# Designing a minibinder for a TRUD domain-containing protein

Target, a TRUD domain-containing protein: MQYHLASYYLPHEKPMVMIEKVHFVDEQQCICSVEVNKQGILSPFLNEDDALPNFYAIELMAQTIGVWNGYHGMVNYQKPTLGMLLGGRAIKSTLNAFPYNSHLMIHADLVLNDAKLANFECKITINQQIVTTGKLNVYEPDECELDNLFGQQRFG

Starting minibinder: MKFYRIVYFDKDGNELDLAPEYIAVTDDSGLTYEEVDNVVKVRLLDTGEVLPFPIPKGVTATVEELQ

Backbone model:
Amino acid sequence: MQYHLASYYLPHEKPMVMIEKVHFVDEQQCICSVEVNKQGILSPFLNEDDALPNFYAIELMAQTIGVWNGYHGMVNYQKPTLGMLLGGRAIKSTLNAFPYNSHLMIHADLVLNDAKLANFECKITINQQIVTTGKLNVYEPDECELDNLFGQQRFG
Amino acid sequence: MKFYRIVYFDKDGNELDLAPEYIAVTDDSGLTYEEVDNVVKVRLLDTGEVLPFPIPKGVTATVEELQ
């Protein structure tokens, strides 16, 4: 399976892209990874110990869902889809920070996709051990809502 | 429903084009936010839930309601 880097599927610009590789995406799941090191894309976010604080986990999960949205928007509808974070539930972690040199695997599994609402169950693993779990809710505005929010608001 | 975005600024106060993060709040209650240690902590007033959003070093941010 040949995928582009995660940034290809995301609207984020550097330095806000926090995941690097896409390993798998299908109708119900997406798997991405990133390295915790000073030479990579996470360098702006590391703490004094060169570790990634665990409160960034929600963004790692959200961007993995963003890859899922970008991939399926282009494949199924020939246009990108936009997801807005509606909430994160039950974020639990065994670590205060992800250690330097760890390889983070981020999994997002679609649980429910009903109208404009999508629910994902997410996890982050290091060496196949779960270190963080969470449930994220995403709101997907329709074209009318997007036009009201962005398309008609400002013309200079 | 109300919609919000995070807007980023450099150390000189110039807006950065970093593709804003978007937040939806279901019942017009709104949100509050504070910036702590390279994170914008957004509290959703309908649930009390706190959502942390990363900020790169040297960057500050605000949370703005979309009209």

All structures and binding outcomes here are computed predictions, not measurements.

## Candidate 1: E49D

Does E49D loosen the starting binder's hold on the target?

Prediction: No, the hold becomes firmer. Glu49, on a binder strand, lies against target Gly87 and Gly88 and hydrogen-bonds to the Gly88 backbone. Aspartate keeps only the hydrogen bond, and binder Thr26 loses contact with target Leu86. The shorter side chain may make that bond at less cost in flexibility. E49D is carried forward.

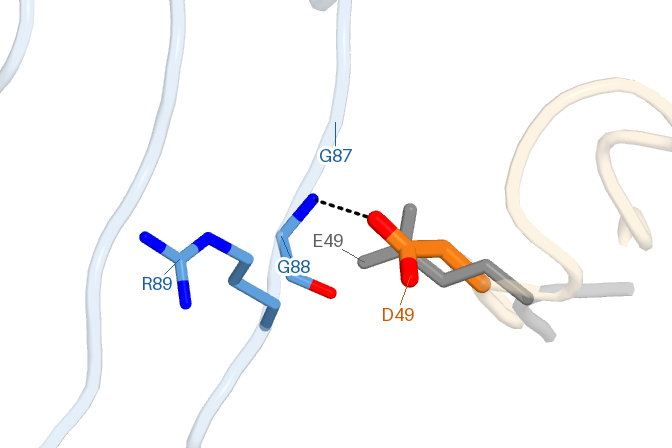
E49D near target Gly87, Gly88 and Arg89, with the old side chain gray, the new one orange and target residues blue. These views use one predicted model apiece and draw its polar contacts as dashes; the text follows the consensus of the predictions, so the two can differ.

## Candidate 2: A24E

What is the expected effect of A24E on the best design so far?

Prediction: Probably much weaker binding. Binder Ala24 makes a strand-to-strand backbone hydrogen bond with target Leu85. With glutamate, no reliable bound arrangement emerges. A longer, charged side chain likely fits poorly beside the target's hydrophobic Met84, Leu86 and Tyr139.

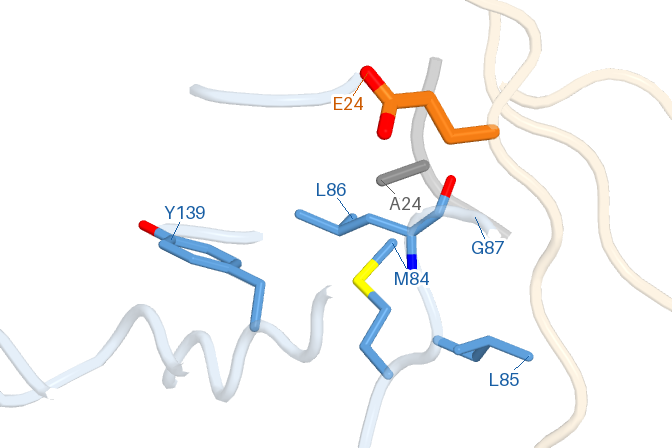
A24E with target Met84, Leu85, Leu86 and Tyr139.

## Candidate 3: M1S

Does the M1S candidate hold the target as well as the best design so far?

Prediction: Yes, about as well. The binder's terminal Met1 rests against target Tyr139, whereas serine finds no lasting partner. Binder Ala24 and Thr26 pick up target Met84 and Leu86, respectively, perhaps offsetting the loss. The mutation is not kept.

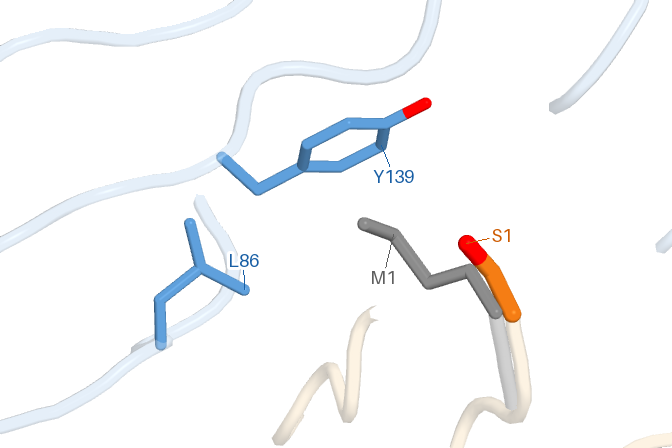
M1S with target Leu86 and Tyr139.

## Candidate 4: L18M

Does L18M weaken the binder's grip?

Prediction: No, the grip is essentially unaffected. Binder loop residue Leu18 touches target Met16 and shares a backbone hydrogen bond with target Glu13. Methionine preserves both and reaches target Pro15, while binder Pro54 and Pro56 gain target Met16 and Phe45, respectively. Either hydrophobic side chain seems adequate, and leucine stays.

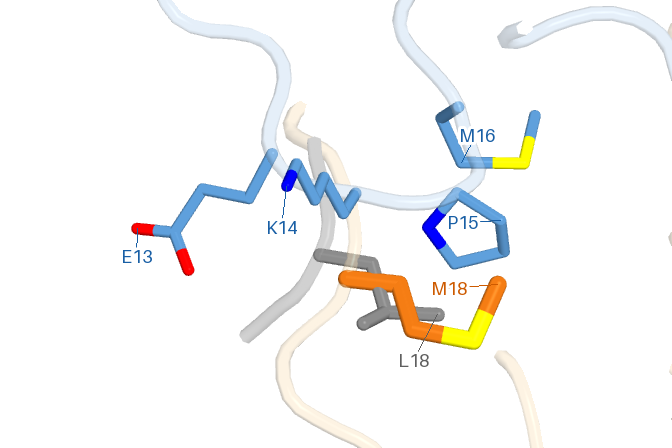
L18M beside target Glu13, Lys14, Pro15 and Met16.

## Candidate 5: P56D

How is P56D expected to affect binding?

Prediction: It probably weakens binding greatly. Pro56, in a binder loop, nestles against target Pro15 and Met16. The aspartate candidate has no dependable docked structure, plausibly because it puts a charge on a nonpolar patch and removes the ring that stiffens the loop.

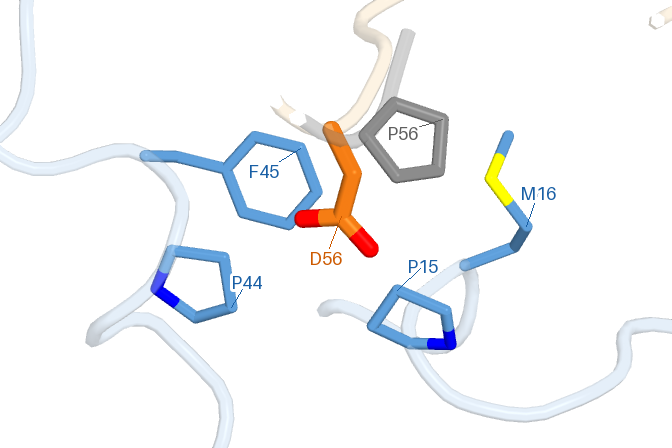
P56D, overlaid on the earlier design's pose, with target Pro15, Met16, Pro44 and Phe45.

## Candidate 6: I23V

With I23V, does the binder hold on as well as before?

Prediction: Yes, roughly as well. Ile23, on a binder strand, only grazes target Met84 and Leu85, and valine does likewise. Both branched side chains suit a strand, and the extra carbon apparently matters little. Isoleucine remains.

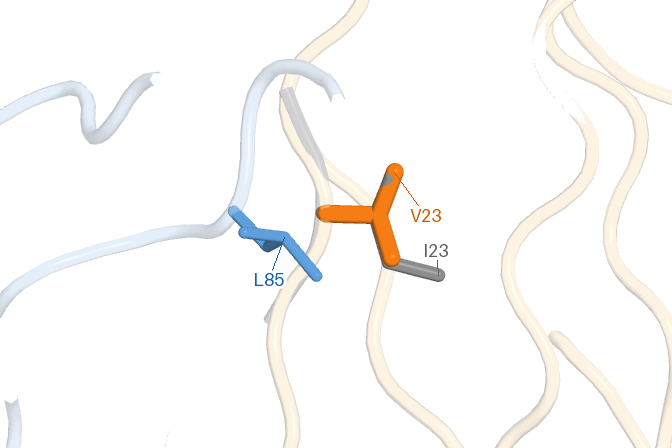
I23V near target Leu85.

## Candidate 7: A24P

Does A24P reduce the binder's hold?

Prediction: No, the hold is about the same. Proline has no amide hydrogen to donate, and the backbone bonds from both binder position 24 and Tyr22 to target Leu85 disappear. Binder Phe53 also loses target Leu85, and binder Leu66 loses target Phe150.

In exchange, the ring meets target Met84, Leu86 and Tyr139, and binder Tyr22, Leu51 and Pro56 add hydrophobic contacts. These may compensate, suggesting that glutamate's trouble here is charge or length. Alanine is retained.

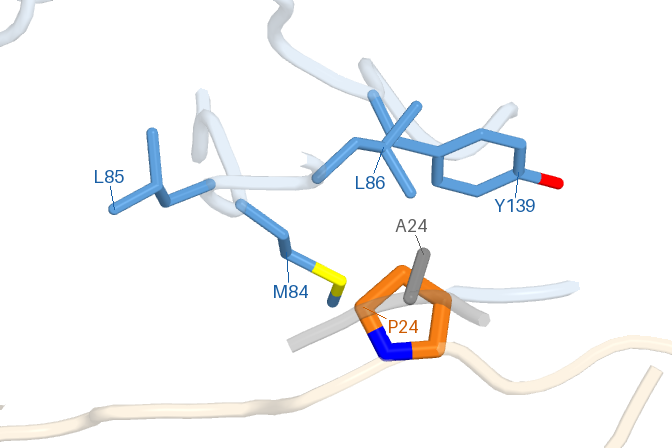
A24P with target Met84, Leu85, Leu86 and Tyr139.

## Candidate 8: V59Y

What binding outcome is expected from V59Y?

Prediction: Probably improved binding. Val59, in a binder loop, has no consistent target contact, and tyrosine only brushes target Pro15. Nearby, however, binder Pro56 gains target Phe45, and binder Lys57 settles against target Pro44 with a backbone hydrogen bond. The aromatic ring may help indirectly by positioning this loop. V59Y joins E49D in the best design so far.

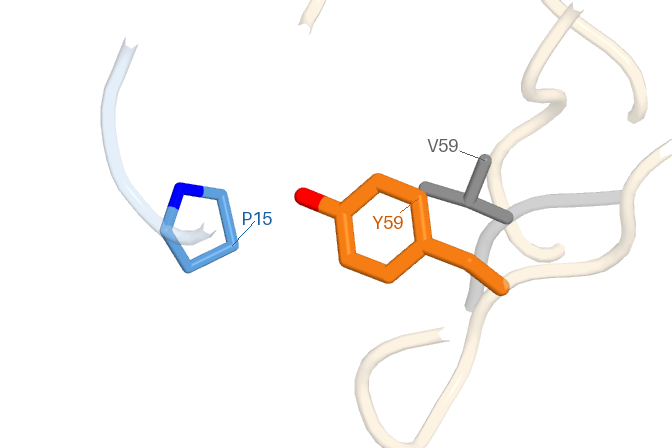
V59Y near target Pro15.

## Candidate 9: Y22L

Does the Y22L candidate keep as good a hold on the target?

Prediction: Yes, about as good. Tyr22, on a binder strand, sits against target Leu82, Met84 and Phe150, with a backbone hydrogen bond to target Leu85. Leucine gives up only Leu82, so a smaller hydrophobic group appears sufficient. The mutation is not adopted.

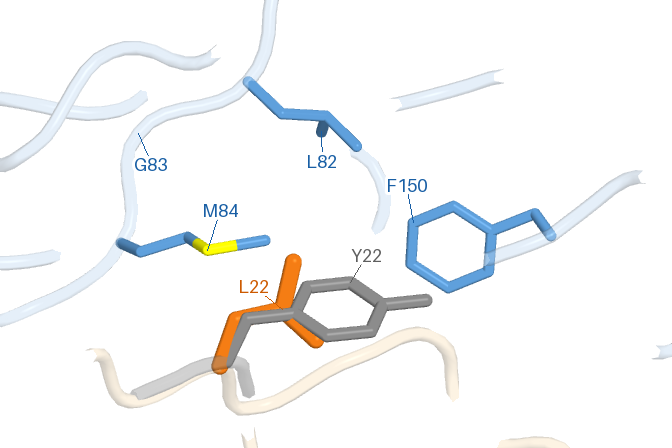
Y22L with target Leu82, Met84 and Phe150.

## Candidate 10: P20S

Does P20S make the binder's hold any weaker?

Prediction: No, it becomes stronger. Binder loop residue Pro20 contacts target Pro11, while serine just skims target His12. Binder Leu18 loses its backbone bond to target Glu13, and binder Ala19 leaves target Met16. These losses do not explain the gain, though a more flexible loop might sit with less strain. P20S is carried forward alongside E49D and V59Y.

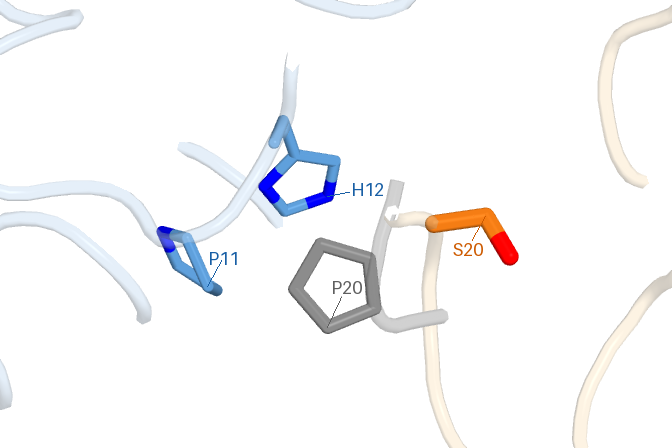
P20S beside target Pro11 and His12.

## Candidate 11: Y22L

What is expected of Y22L now that the binder carries Ser20?

Prediction: Probably unchanged binding. This time leucine keeps target Leu82, Met84 and the backbone bond to Leu85, but loses Phe150. Binder Ala24 gains target Met84, and binder Ala19 leaves target His12. Leucine again seems to cover enough of the hydrophobic patch, but offers no advantage, so tyrosine stays.

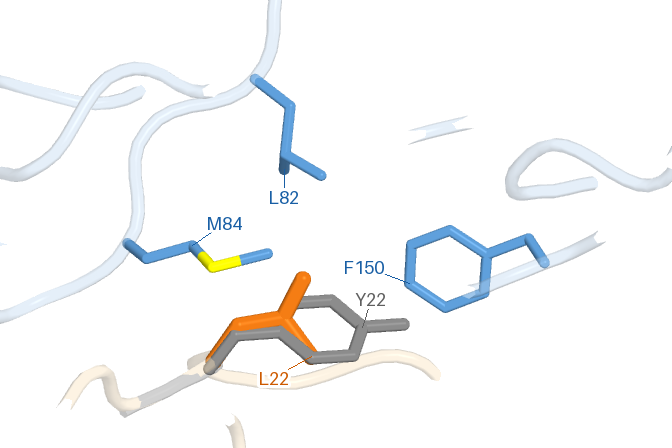
Y22L with target Leu82, Met84 and Phe150.

## Candidate 12: P54K

Does the binder hold on as well with P54K?

Prediction: No, far less well. Pro54, on a binder strand, is tucked among target Met16, Met18, Phe45, Tyr56 and Glu59. Lysine might in principle pair with that glutamate, yet no credible complex is predicted. The mostly hydrophobic pocket probably cannot accommodate a long, charged side chain in place of the compact ring.

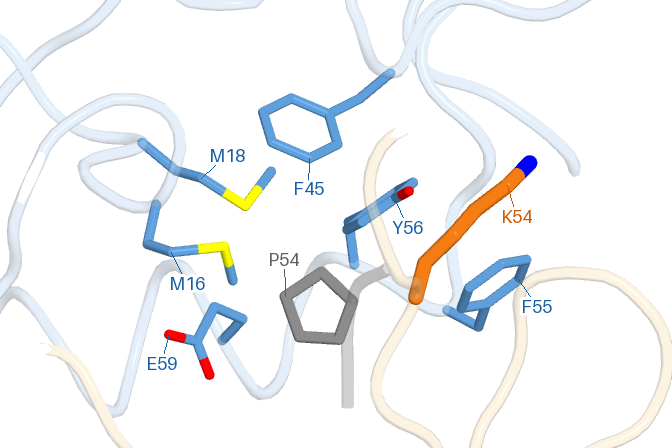
P54K with target Met16, Met18, Phe45, Tyr56 and Glu59.

## Candidate 13: P54M

Does P54M lessen the binder's grip?

Prediction: Yes, greatly. Methionine keeps proline's contacts with target Phe45, Tyr56 and Glu59 but loses Met16 and Met18. Binder Asn38 and Val39 lose a backbone hydrogen bond and a packing contact, respectively, with target Tyr56. Binder Leu18 leaves target Pro15, although binder Ala24 gains target Met84. Hydrophobicity alone seems insufficient, and proline's shape or rigidity likely matters.

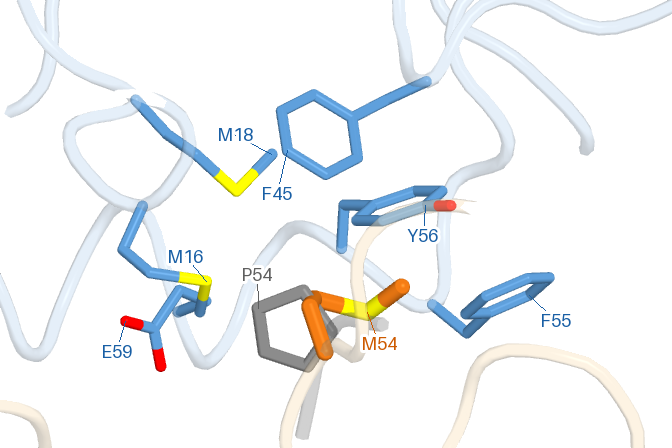
P54M with target Met16, Met18, Phe45, Tyr56 and Glu59.

## Candidate 14: E21Y

What should E21Y do to binding?

Prediction: Probably diminish it sharply. Binder loop residue Glu21 hydrogen-bonds to target His12 and lies against the like-charged target Glu59. Tyrosine removes that possible repulsion but trades both contacts for target Ala62, and binder Ala19 loses His12 too. The link to His12 may be worth more than the charge relief, or the ring may be too bulky.

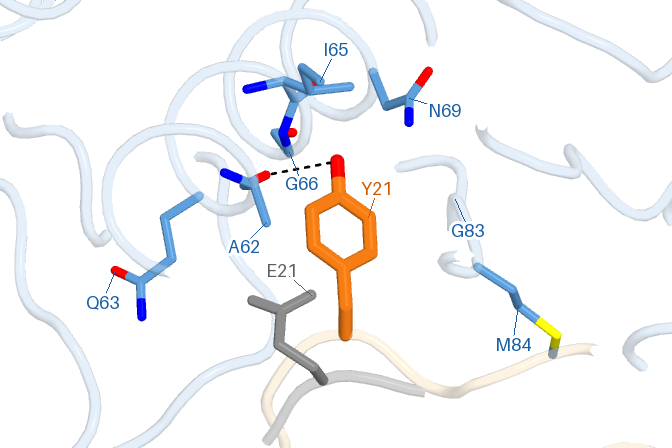
E21Y with target Ala62, Gln63, Gly66 and Met84.

## Candidate 15: P54N

Does the P54N candidate hold the target as firmly as the best design so far?

Prediction: No, much less firmly. Asparagine is nearer proline's size, but its amide is polar, and the model cannot place this binder with confidence. Together with lysine and methionine, this suggests that the pocket around target Met16, Met18, Phe45 and Tyr56 prefers something at once compact, rigid and nonpolar.

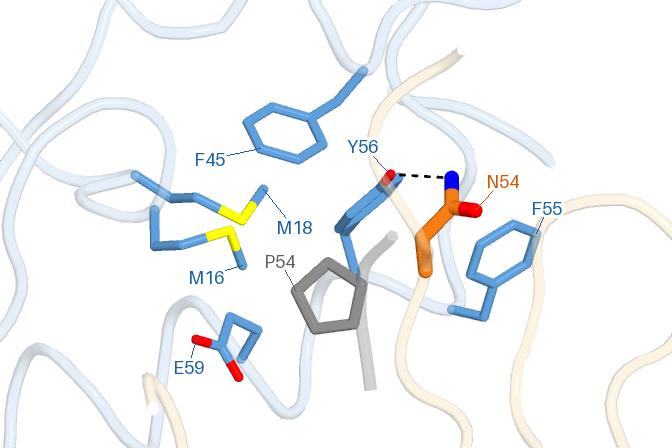
P54N with target Met16, Met18, Phe45, Tyr56 and Glu59.

## Candidate 16: Y59V

Does the reversal Y59V loosen the binder's hold?

Prediction: Yes, by a large margin. Valine loses tyrosine's light touch on target Pro15. Binder Leu18 also loses Pro15, and binder Pro54 loses target Met16. This agrees with the earlier gain from V59Y and suggests that the tyrosine supports neighbouring contacts despite making little contact itself.

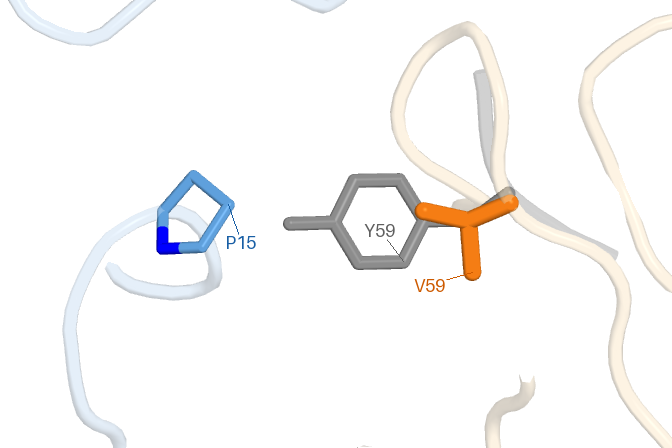
Y59V near target Pro15.

## Candidate 17: K57P

What is the likely outcome of K57P?

Prediction: Probably weaker binding. Binder loop residue Lys57 rests on target Pro44, shares a backbone hydrogen bond with it, and also hydrogen-bonds to the backbone of target Leu46. Proline keeps only the packing. It lacks both a backbone amide hydrogen and lysine's amino group, which likely accounts for the decline.

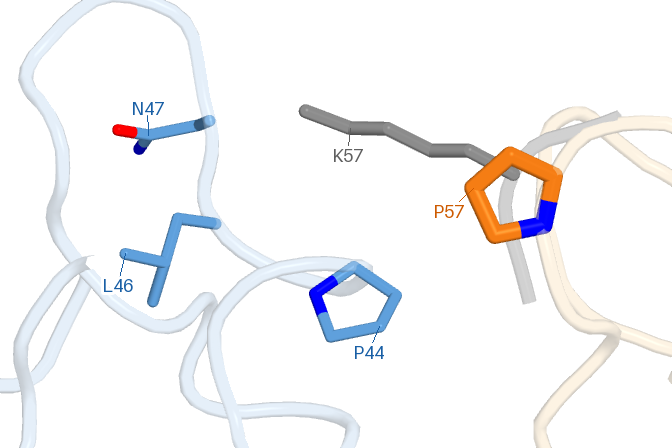
K57P with target Pro44, Leu46 and Asn47.

## The best design and what the target favors

The best design overall is candidate 10, P20S+E49D+V59Y. It is predicted to bind far better than the starting design, with a confidently modelled interface.

Final sequence: MKFYRIVYFDKDGNELDLASEYIAVTDDSGLTYEEVDNVVKVRLLDTGDVLPFPIPKGYTATVEELQ

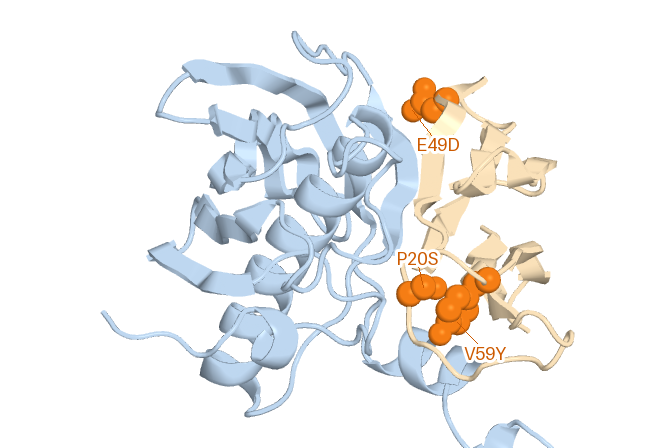
The whole final complex, with the target pale blue, the binder pale orange and side chains that differ from the start as orange spheres.

The predictions favor compact, nonpolar rings at binder positions 54 and 56: Pro54 in the pocket of target Met16, Met18, Phe45 and Tyr56, and Pro56 against target Pro15, Met16 and Phe45. They also favor a hydrophobic strand along target Met84 and Leu85, with tyrosine or leucine at binder position 22 and a small, nonpolar residue at 24.

Around these, the preferred polar residues are binder Glu21 for target His12, Asp49 for the target Gly88 backbone, and Lys57 for the target Pro44 and Leu46 backbone. Binder Ser20 and Tyr59 are favored too, probably through loop shape, while positions 1, 18 and 23 tolerate the substitutions tried.

The changes to avoid, by these predictions, are charge at binder positions 24, 54 or 56, a flexible or polar replacement for Pro54, tyrosine at 21, proline at 57 and a return to valine at 59.